# Designing a nanobody against ribosome hibernation promoting factor

The target is ribosome hibernation promoting factor from Planctomycetota, possibly one domain of it: MNSPMKINTIARHVELTQTIEEYVMKKAERLPRYFDRIESIEIIIDKSHHDFEIEVISYIEHGDPIVARSESQDMYACIDQCMDRAVRQLSDHKSRLQDRKHNTGS

The starting nanobody, numbered sequentially along its chain, is: QVQLQESGGGLVQAGGSLRLSCAASGRITDDFLTGWFRQAPGKEREFVATVSRKRRNPVYADFVKGRFTLSRDNAKNMVYLQMNSLKPEDTAVYYCGASYNSEGIVSPDNMDYWGQGTQVTVSS

Computed backbone of the complex, before any changes:
Amino acid sequence: MNSPMKINTIARHVELTQTIEEYVMKKAERLPRYFDRIESIEIIIDKSHHDFEIEVISYIEHGDPIVARSESQDMYACIDQCMDRAVRQLSDHKSRLQDRKHNTGS
Amino acid sequence: QVQLQESGGGLVQAGGSLRLSCAASGRITDDFLTGWFRQAPGKEREFVATVSRKRRNPVYADFVKGRFTLSRDNAKNMVYLQMNSLKPEDTAVYYCGASYNSEGIVSPDNMDYWGQGTQVTVSS
């Protein structure tokens, strides 16, 4: 059993409902399935004019942070897009580490 | 095309402070990412901190979080790194790096433009 990963959500210029907070948490809790060395996740949700802006920052054990960003006029779409980007970036990172182990350093 | 010029490096005693500046010129977009990276002798270049022009939230490496503060002046296309509580292990050449893509892994391999570097030396 792994220790619980820390997930922190910060809202700026927008009030998050309990339903939205739970939705964000459910999506973020899936991220370790795609790369298991995440130390913590920071999610920043902001609003500018009519657009929601979301950043998902995955802090990697012994690595550089991975940043996903999205914007949309629809909050749930914005969350889904940002999480899908984070999934792809974590999966790509895992693949790059596997390629580095295969690479002879030429 | 973008050009980056660092300044502000030098010699400082442990516990001291130093402020690095990075001036960017050329085509600067809202999603332009600027950041600081460092390379100690015999080590690979490593991420220190980044910020995009549009989004306000800087991203920091864990080892410098709380000691370094990244800020910017968009009107002058300047990004600043305020380094406080400096330790001898902070000794390195500090590079300004940048990219038109503000997402993804914030590693040296993802930066498109580099400055020439500025030496920071922290003595005991």
């Amino acid at each position: 059993m792994n220790s619980p990963m820390k997930i922190n959500t910060i809202a700026r210029h927008v009030e998050l409902t309990q339903t939205i907070e739970e939705y964000v948490m459910k999506k973020a809790e899936r991220l370790p399935r795609y790369f298991d060395r995440i130390e913590s996740i920071e999610i920043i949700i902001d609003k500018s004019h009519h657009d929601f802006e979301i950043e998902v920052i995955s802090y990697i054990e012994h690595g550089d942070p991975i940043v996903a960003r999205s914007e949309s006029q629809d909050m749930y779409a914005c969350i889904d897009q940002c999480m899908d980007r984070a999934v792809r970036q974590l999966s790509d990172h895992k693949s790059r580490l596997q390629d580095r182990k295969h690479n002879t350093g030429s | 095309q973008v050009q980056l010029q660092e300044s502000g490096g030098g010699l400082v005693q442990a516990g001291g402070s130093l402020r690095l500046s990075c001036a960017a010129s050329g085509r600067i977009t809202d999603d332009f990412l600027t950041g600081w990276f460092r390379q100690a002798p015999g080590k690979e270049r490593e991420f220190v901190a980044t910020v995009s022009r549009k989004r306000r939230n800087p991203v920091y490496a864990d080892f410098v979080k709380g000691r370094f503060t990244l800020s910017r002046d968009n009107a002058k296309n300047m990004v600043y790194l305020q380094m406080n509580s400096l330790k001898p292990e902070d000794t390195a050449v500090y590079y300004c790096g940048a990219s038109y893509n503000s997402e993804g892994i914030v590693s040296p391999d993802n930066m498109d433009y580099w400055g020439q570097g500025t030496q920071v030396t922290v003595s005991s």

All structures and outcomes here are computed predictions, and none has been measured.

1. What happens when the binder takes R56T and V59R in CDR2, with S107T and P108V in CDR3? Arg56 sits near the target's like-charged Arg12, Val59 rests against its Ile57, Pro65 and Val67, Ser107 meets its Asp64, and Pro108 grazes that same aspartate. The variant ranks far worse, and the model cannot place it reliably. A charged arginine on a hydrophobic patch is a plausible cause, though any of the changes could contribute.

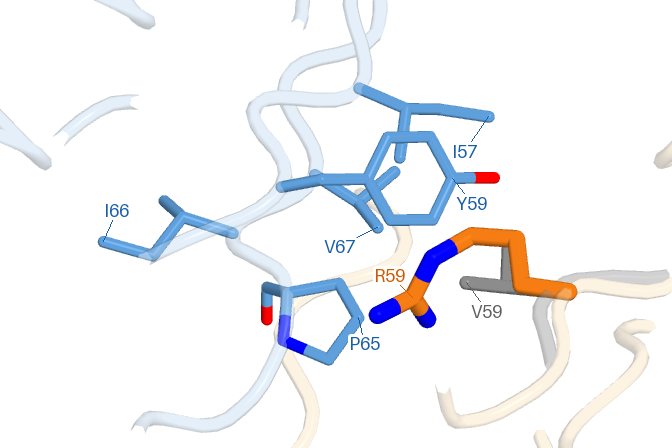
V59R overlaid on the earlier pose near target Ile57, Pro65 and Val67, with the old side chain gray, the new one orange and target residues blue. Dashes in these pictures mark polar contacts in a single prediction; some don't hold up in repeat predictions, and the text doesn't count them.

2. How do two shorter side chains, N57A and E103D, fare? The binder's Asn57 lies against target Ile44, while Glu103 hydrogen-bonds to the backbone of target Arg69 and forms a salt bridge with Arg85 on a helix. The pair underperforms badly in silico, leaving the binding mode uncertain. Aspartate keeps the charge but may lack the reach to serve both partners, and alanine offers Ile44 less surface.

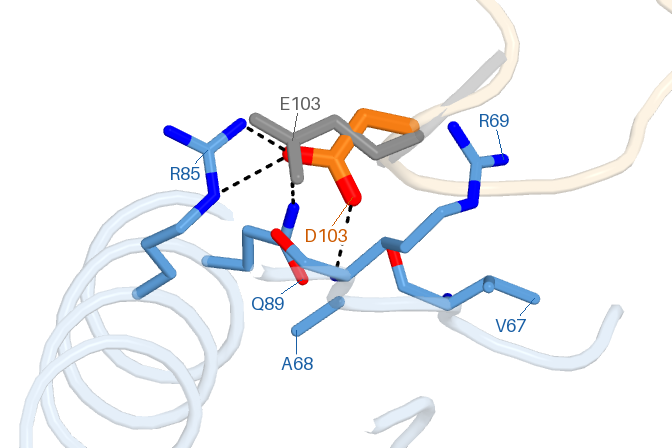
E103D with target Arg69, Arg85 and Gln89.

3. What about the hydrophobic substitutions R56L, E103V and G104I? They replace the binder's arginine near target Arg12, its glutamate paired with target Arg85, and Gly104, which hydrogen-bonds backbone to backbone with target Val67. The predicted effect is strongly negative, and no dependable complex emerges. Valine cannot make the salt bridge, and a branched residue at 104 may crowd the target's strand.

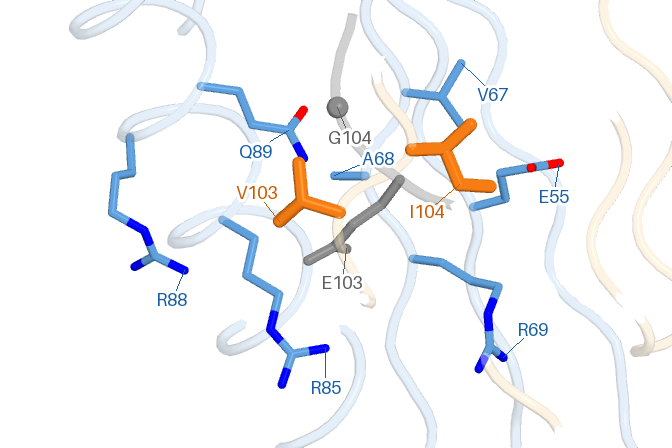
E103V and G104I beside target Val67, Arg69 and Arg85.

4. Where do K54Q, R55N, N57P and G104Y lead? The binder's Lys54 forms a salt bridge with target Glu71. Its Arg55 forms another with target Glu55, bonds to the Ser70 backbone, and lies along Glu53 and the like-charged Arg69. Binder Asn57 and Gly104 meet target Ile44 and Val67, respectively. This design comes out far behind in the prediction, with its position unresolved. Removing salt bridges while adding proline and a bulky ring probably disturbs both loops.

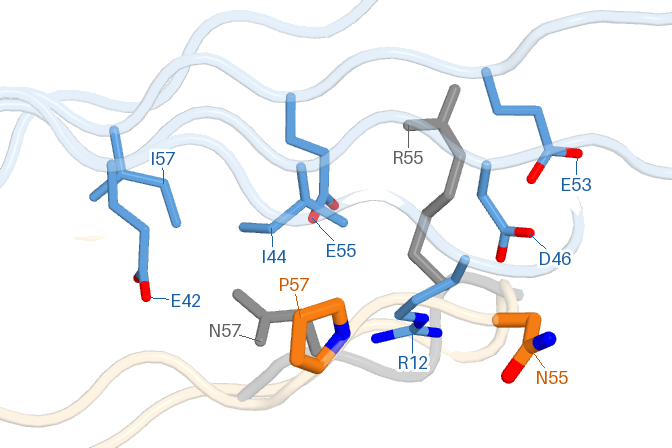
R55N and N57P overlaid on the earlier pose near target Ile44, Glu53 and Glu55.

5. What does rewriting CDR3 with S102K, E103Y, G104V and I105V do? This stretch follows a target strand: Ser102 and Glu103 hydrogen-bond to its Arg69, Gly104 bonds to its Val67, and Ile105 leans on its Asp64 and Ile66. The result is far inferior by the score, and its docking is unreliable. Lysine would bring positive charge toward target Arg69 just as the glutamate disappears, which may be part of the cost.

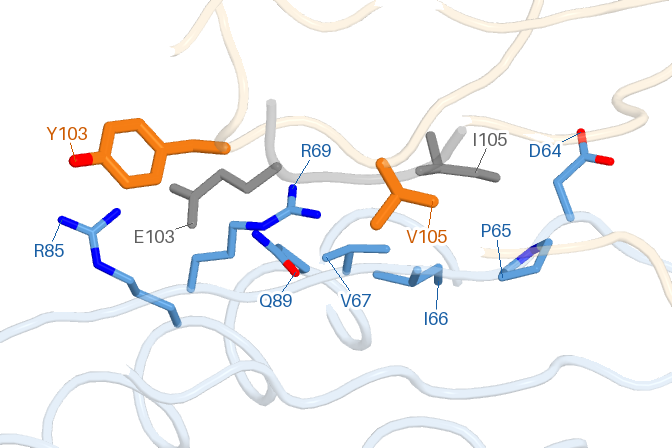
E103Y and I105V overlaid on the earlier pose near target Ile66, Arg69 and Arg85.

6. How does the binder respond to R55K, R56D, S102E and V106Q? Arg55 pairs with target Glu55, Arg56 is near target Arg12, and Ser102 bonds to target Arg69. Val106 touches target Pro65 and hydrogen-bonds to it through the backbone. The combination ranks much worse and yields no trustworthy structure. Acids near target arginines look sensible, but Asp56 would also join an acidic neighborhood, and glutamine is probably a poor partner for a proline ring.

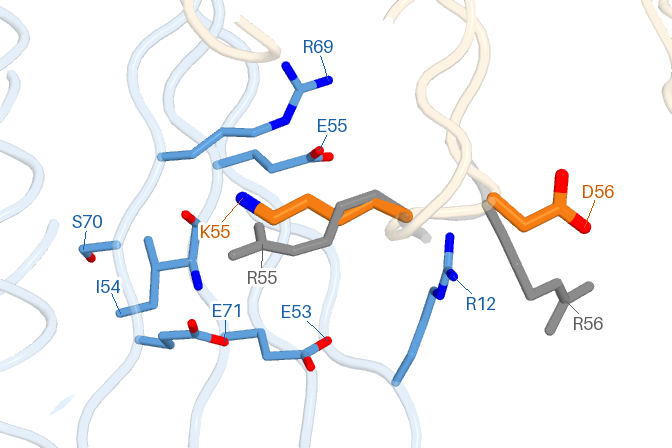
R55K and R56D overlaid on the earlier pose near target Arg12, Glu53 and Glu55.

7. What comes of G104A with S107D? The binder's Gly104 pairs with the backbone of target Val67, and Ser107 sits against target Asp64. The variant underperforms by a wide margin, with no settled placement. Even a methyl group may be too much at 104, or the new aspartate may repel Asp64. This step cannot separate the two.

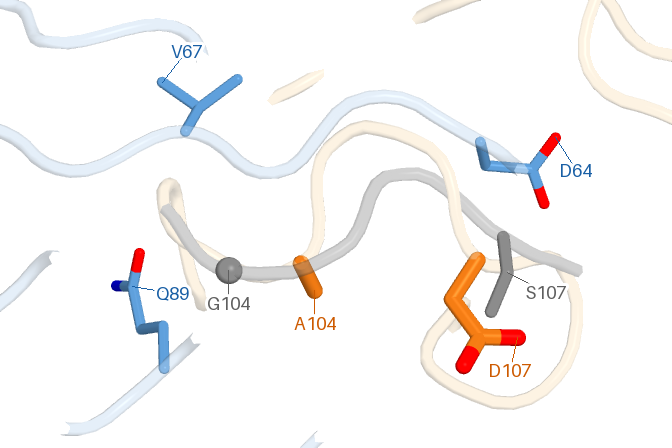
G104A and S107D overlaid on the earlier pose near target Asp64 and Val67.

8. And S102Q with I105L? The binder's Ser102 hydrogen-bonds to target Arg69, and Ile105 contacts target Asp64 and Ile66. The pair comes out behind in the prediction. Gln102 touches Arg69 without those hydrogen bonds, while Leu105 keeps Asp64 but trades Ile66 for the target's His93. Either shift could loosen the fit along the strand.

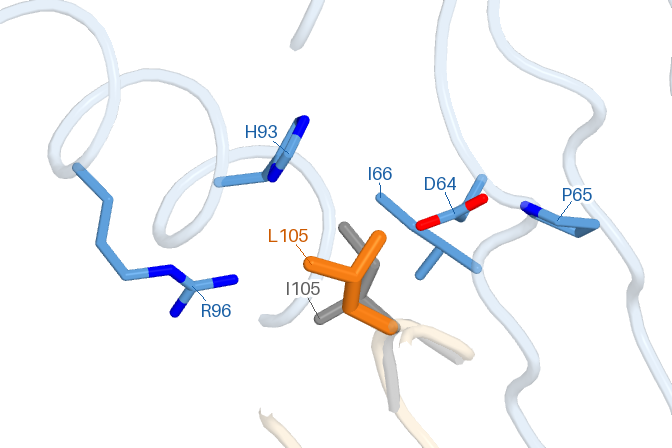
I105L among target Asp64, Ile66 and His93.

9. What if I105L accompanies R55N? The binder's Ile105 again starts against target Asp64 and Ile66, and Arg55 has its salt bridge to target Glu55 and its bond to the Ser70 backbone. The predicted effect is negative. Leu105 keeps its contacts and adds target His93, but Asn55 retains only a contact with target Arg69. Lost polar bonds may be responsible, although the leucine is common to this step and the previous one.

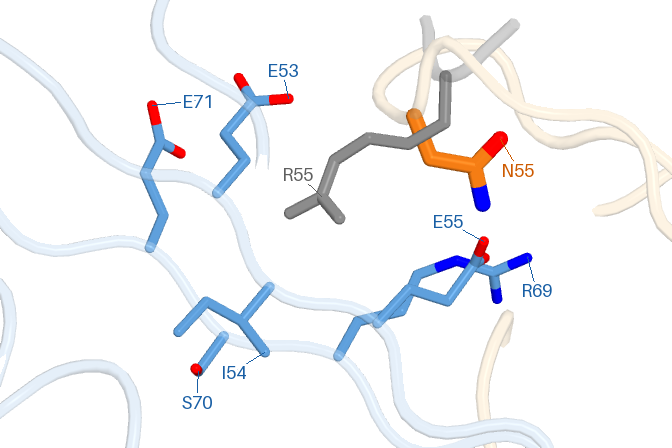
R55N near target Glu53, Glu55, Arg69 and Ser70.

10. How do N57D and V106L compare with the start? The binder's Asn57 touches target Ile44, and Val106 holds target Pro65 through side chain and backbone. The variant outperforms it in silico and becomes the working design. Asp57 keeps Ile44 and adds a salt bridge to target Arg12. Leu106 preserves the Pro65 contacts and reaches target Val67, likely covering that hydrophobic patch more fully. Either gain could account for the result.

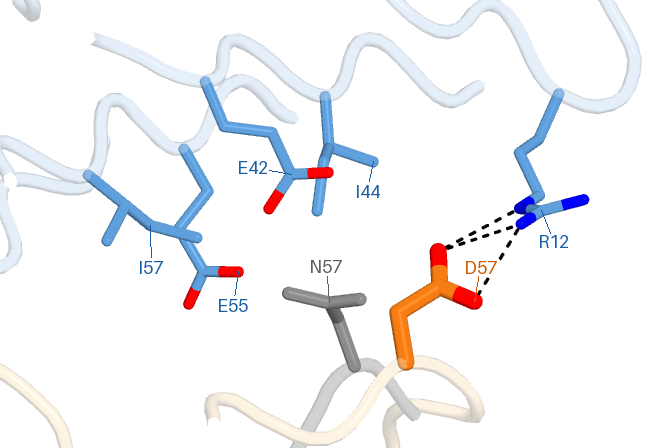
N57D beside target Arg12 and Ile44.

11. What follows from V59W, I105K and S107K? The binder's Val59 now nestles against target Ile57, Tyr59 and Pro65, while Ile105 meets target Asp64 and Ile66, and Ser107 also meets Asp64. The variant is far inferior to the working design by the score, and the model finds no convincing arrangement. Lysines might complement Asp64 in charge, but they and the tryptophan may be too large for these sites.

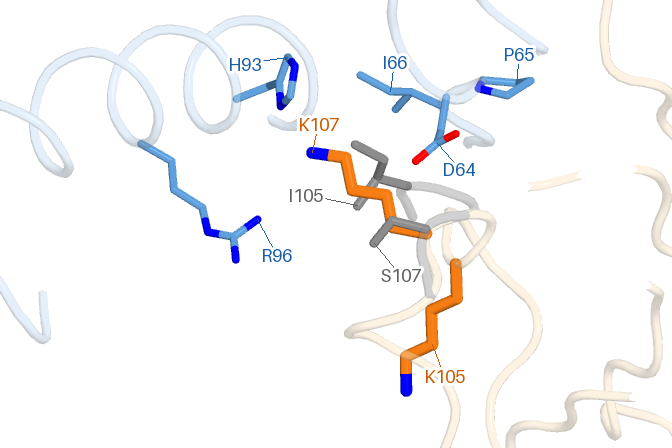
I105K and S107K overlaid on the earlier pose near target Asp64 and Ile66.

12. What is the effect of T34S, D57N and I105S? Thr34 in CDR1 has no lasting target contact, Asp57 engages target Arg12 and Ile44, and Ile105 rests on target Asp64 and Ile66. The design ranks better, and all three changes carry forward. Ser34 stays clear of the target and Ser105 only brushes it. The restored Asn57 keeps Ile44 and hydrogen-bonds to Arg12, so that salt bridge appears dispensable. Binder Phe47 gains contact with target Asp64, and Ser102 gains a backbone bond to target Arg69, suggesting that a smaller residue at 105 may let the binder settle closer.

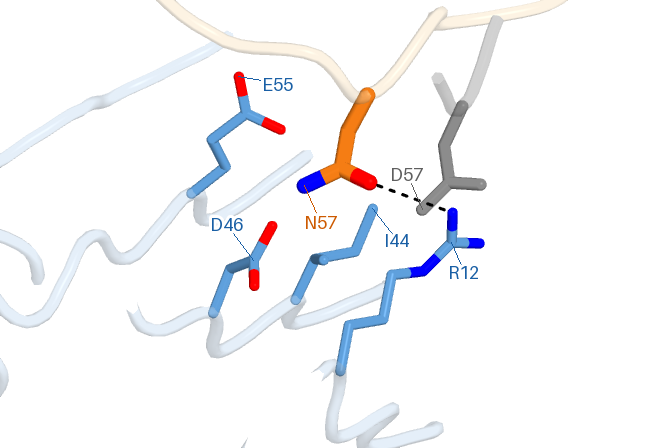
D57N with target Arg12, Ile44 and Asp46.

13. How do R53K, R55S, P108A and D109S play out? The binder's Arg53 and Asp109 have no steady partners, and Pro108 skims target Asp64. Arg55 now lies along target Glu53 and Arg69 and bonds to the backbones of target Ile54 and Ser70. The predicted effect is positive, making this the working design. Ser55 hydrogen-bonds to target Glu55, while the other new residues make no consistent contact. Serine may help by removing repulsion with Arg69 while supplying a bond that asparagine lacked in step 9, but its contribution is not isolated.

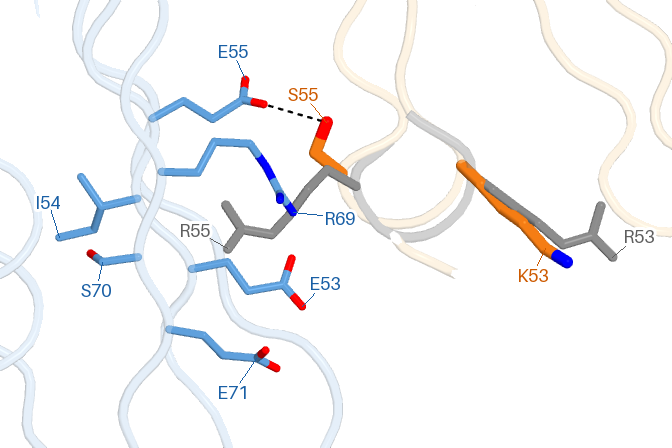
R55S and R53K near target Glu53, Glu55 and Arg69.

14. What do D30I and S102G bring? Asp30 in CDR1 has no regular target contact, and the binder's Ser102 hydrogen-bonds to target Arg69. The pair ranks far worse. Ile30 makes no regular contact either, and Gly102 only glances off target Val67 and Arg69. A hydrogen bond is gone, but an indirect effect of Ile30 on loop shape is also possible.

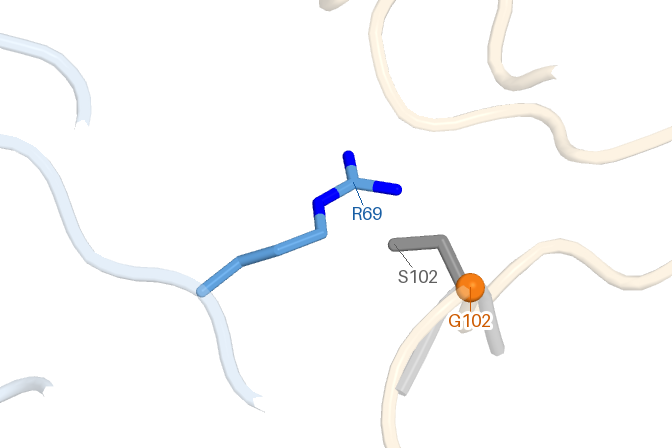
S102G beside target Arg69.

15. What about G104D, L106V and S107R? The binder's Gly104 pairs with the backbone of target Val67, Leu106 covers target Pro65 and Val67, and Ser107 touches target Asp64. The variant falls far behind in the prediction, with no reliable binding geometry. Valine at 106 was compatible with the starting complex, so suspicion falls mainly on the larger, charged residues at 104 and 107.

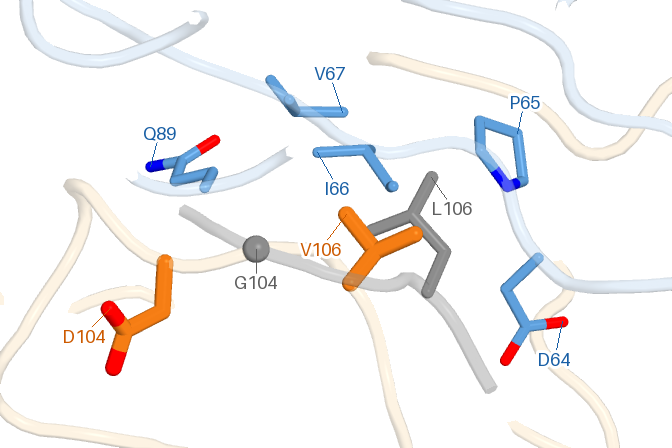
L106V and G104D near target Pro65 and Val67.

16. Where do S52V, K54D and S102L leave the binder? Ser52 lightly touches target Glu55 and Arg69, Lys54 forms a salt bridge with target Glu71, and Ser102 bonds to target Arg69. The design underperforms heavily in silico. Val52 now presses against Arg69 and Leu102 bonds to it through the backbone, but Asp54 has no steady partner, and binder Val59 loses target Tyr59. Reversing the charge near the target's glutamates is a likely contributor.

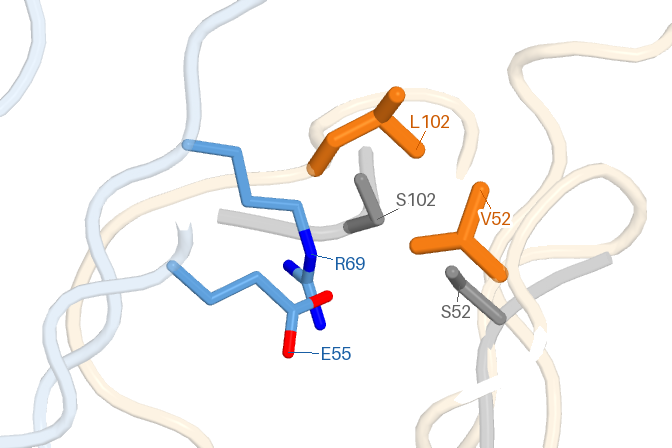
S102L and S52V near target Glu55 and Arg69.

17. How does S102G fare alongside T29I and Y100E? The binder's Ser102 bonds to target Arg69, while Thr29 in CDR1 and Tyr100 in CDR3 have no stable target contacts. This variant is superior by the score and becomes the working design. None of the new residues steadily touches the target. Elsewhere, binder Lys53 gains a backbone bond to target Arg69 and Arg56 gains a salt bridge with target Asp46, while Glu103 loses some close contact with target Ala68 and Arg69. The loops may have shifted, though the contacts do not show why. Since step 14 also contained S102G, the accompanying changes evidently matter.

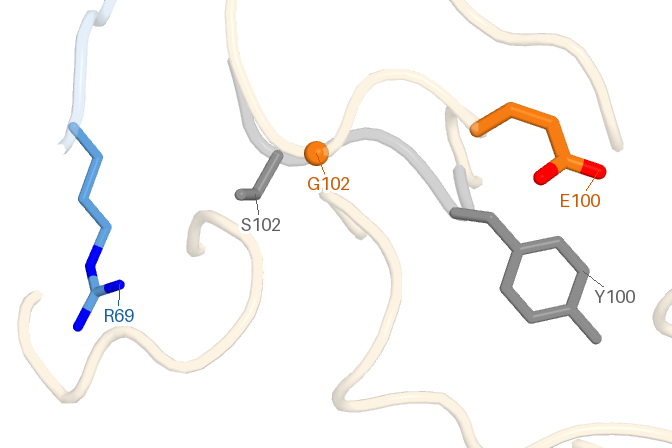
S102G and Y100E, shown with target Arg69.

The best design overall comes from step 17, ranking far better than the start with a confidently predicted interface. It carries T29I, T34S, R53K, R55S, Y100E, S102G, I105S, V106L, P108A and D109S.

Its sequence is: QVQLQESGGGLVQAGGSLRLSCAASGRIIDDFLSGWFRQAPGKEREFVATVSKKSRNPVYADFVKGRFTLSRDNAKNMVYLQMNSLKPEDTAVYYCGASENGEGSLSASNMDYWGQGTQVTVSS

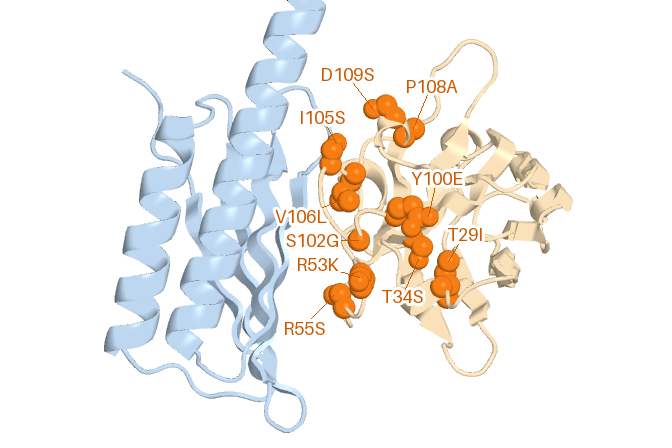
The final complex, with the target pale blue, the binder pale orange and side chains that differ from the start as orange spheres.

The predictions favor a CDR3 that runs closely along the target's Pro65 to Arg69 segment. Binder Gly104 and Leu106 supply backbone pairing, with leucine also covering target Pro65 and Val67. Glu103 reaches the target's Arg69 backbone and its helix residues Arg85 and Gln89, while the small Ser107 fits against target Asp64. Nearby, binder Phe47 and Val59 provide hydrophobic contact with target Pro65 and Ile57, respectively.

In CDR2, the predictions favor polar and basic side chains. Binder Ser55 bonds to target Glu55, Arg56 forms salt bridges with target Asp46 and Glu53, and Asn57 engages target Arg12 and Ile44. The binder's Lys53 and Lys54 bond to target Arg69 through their backbones.

On the binder, the predictions argue against any side chain at 104, loss of the glutamate at 103, larger residues at 59 or 107, and loss of the positive charges at 54 and 56. Every such variant ranks far worse, though always with other changes present, so these are patterns rather than isolated effects. Positions 55, 102 and 105 can take small residues in the right company, which suggests that this target rewards a close backbone fit more than added bulk.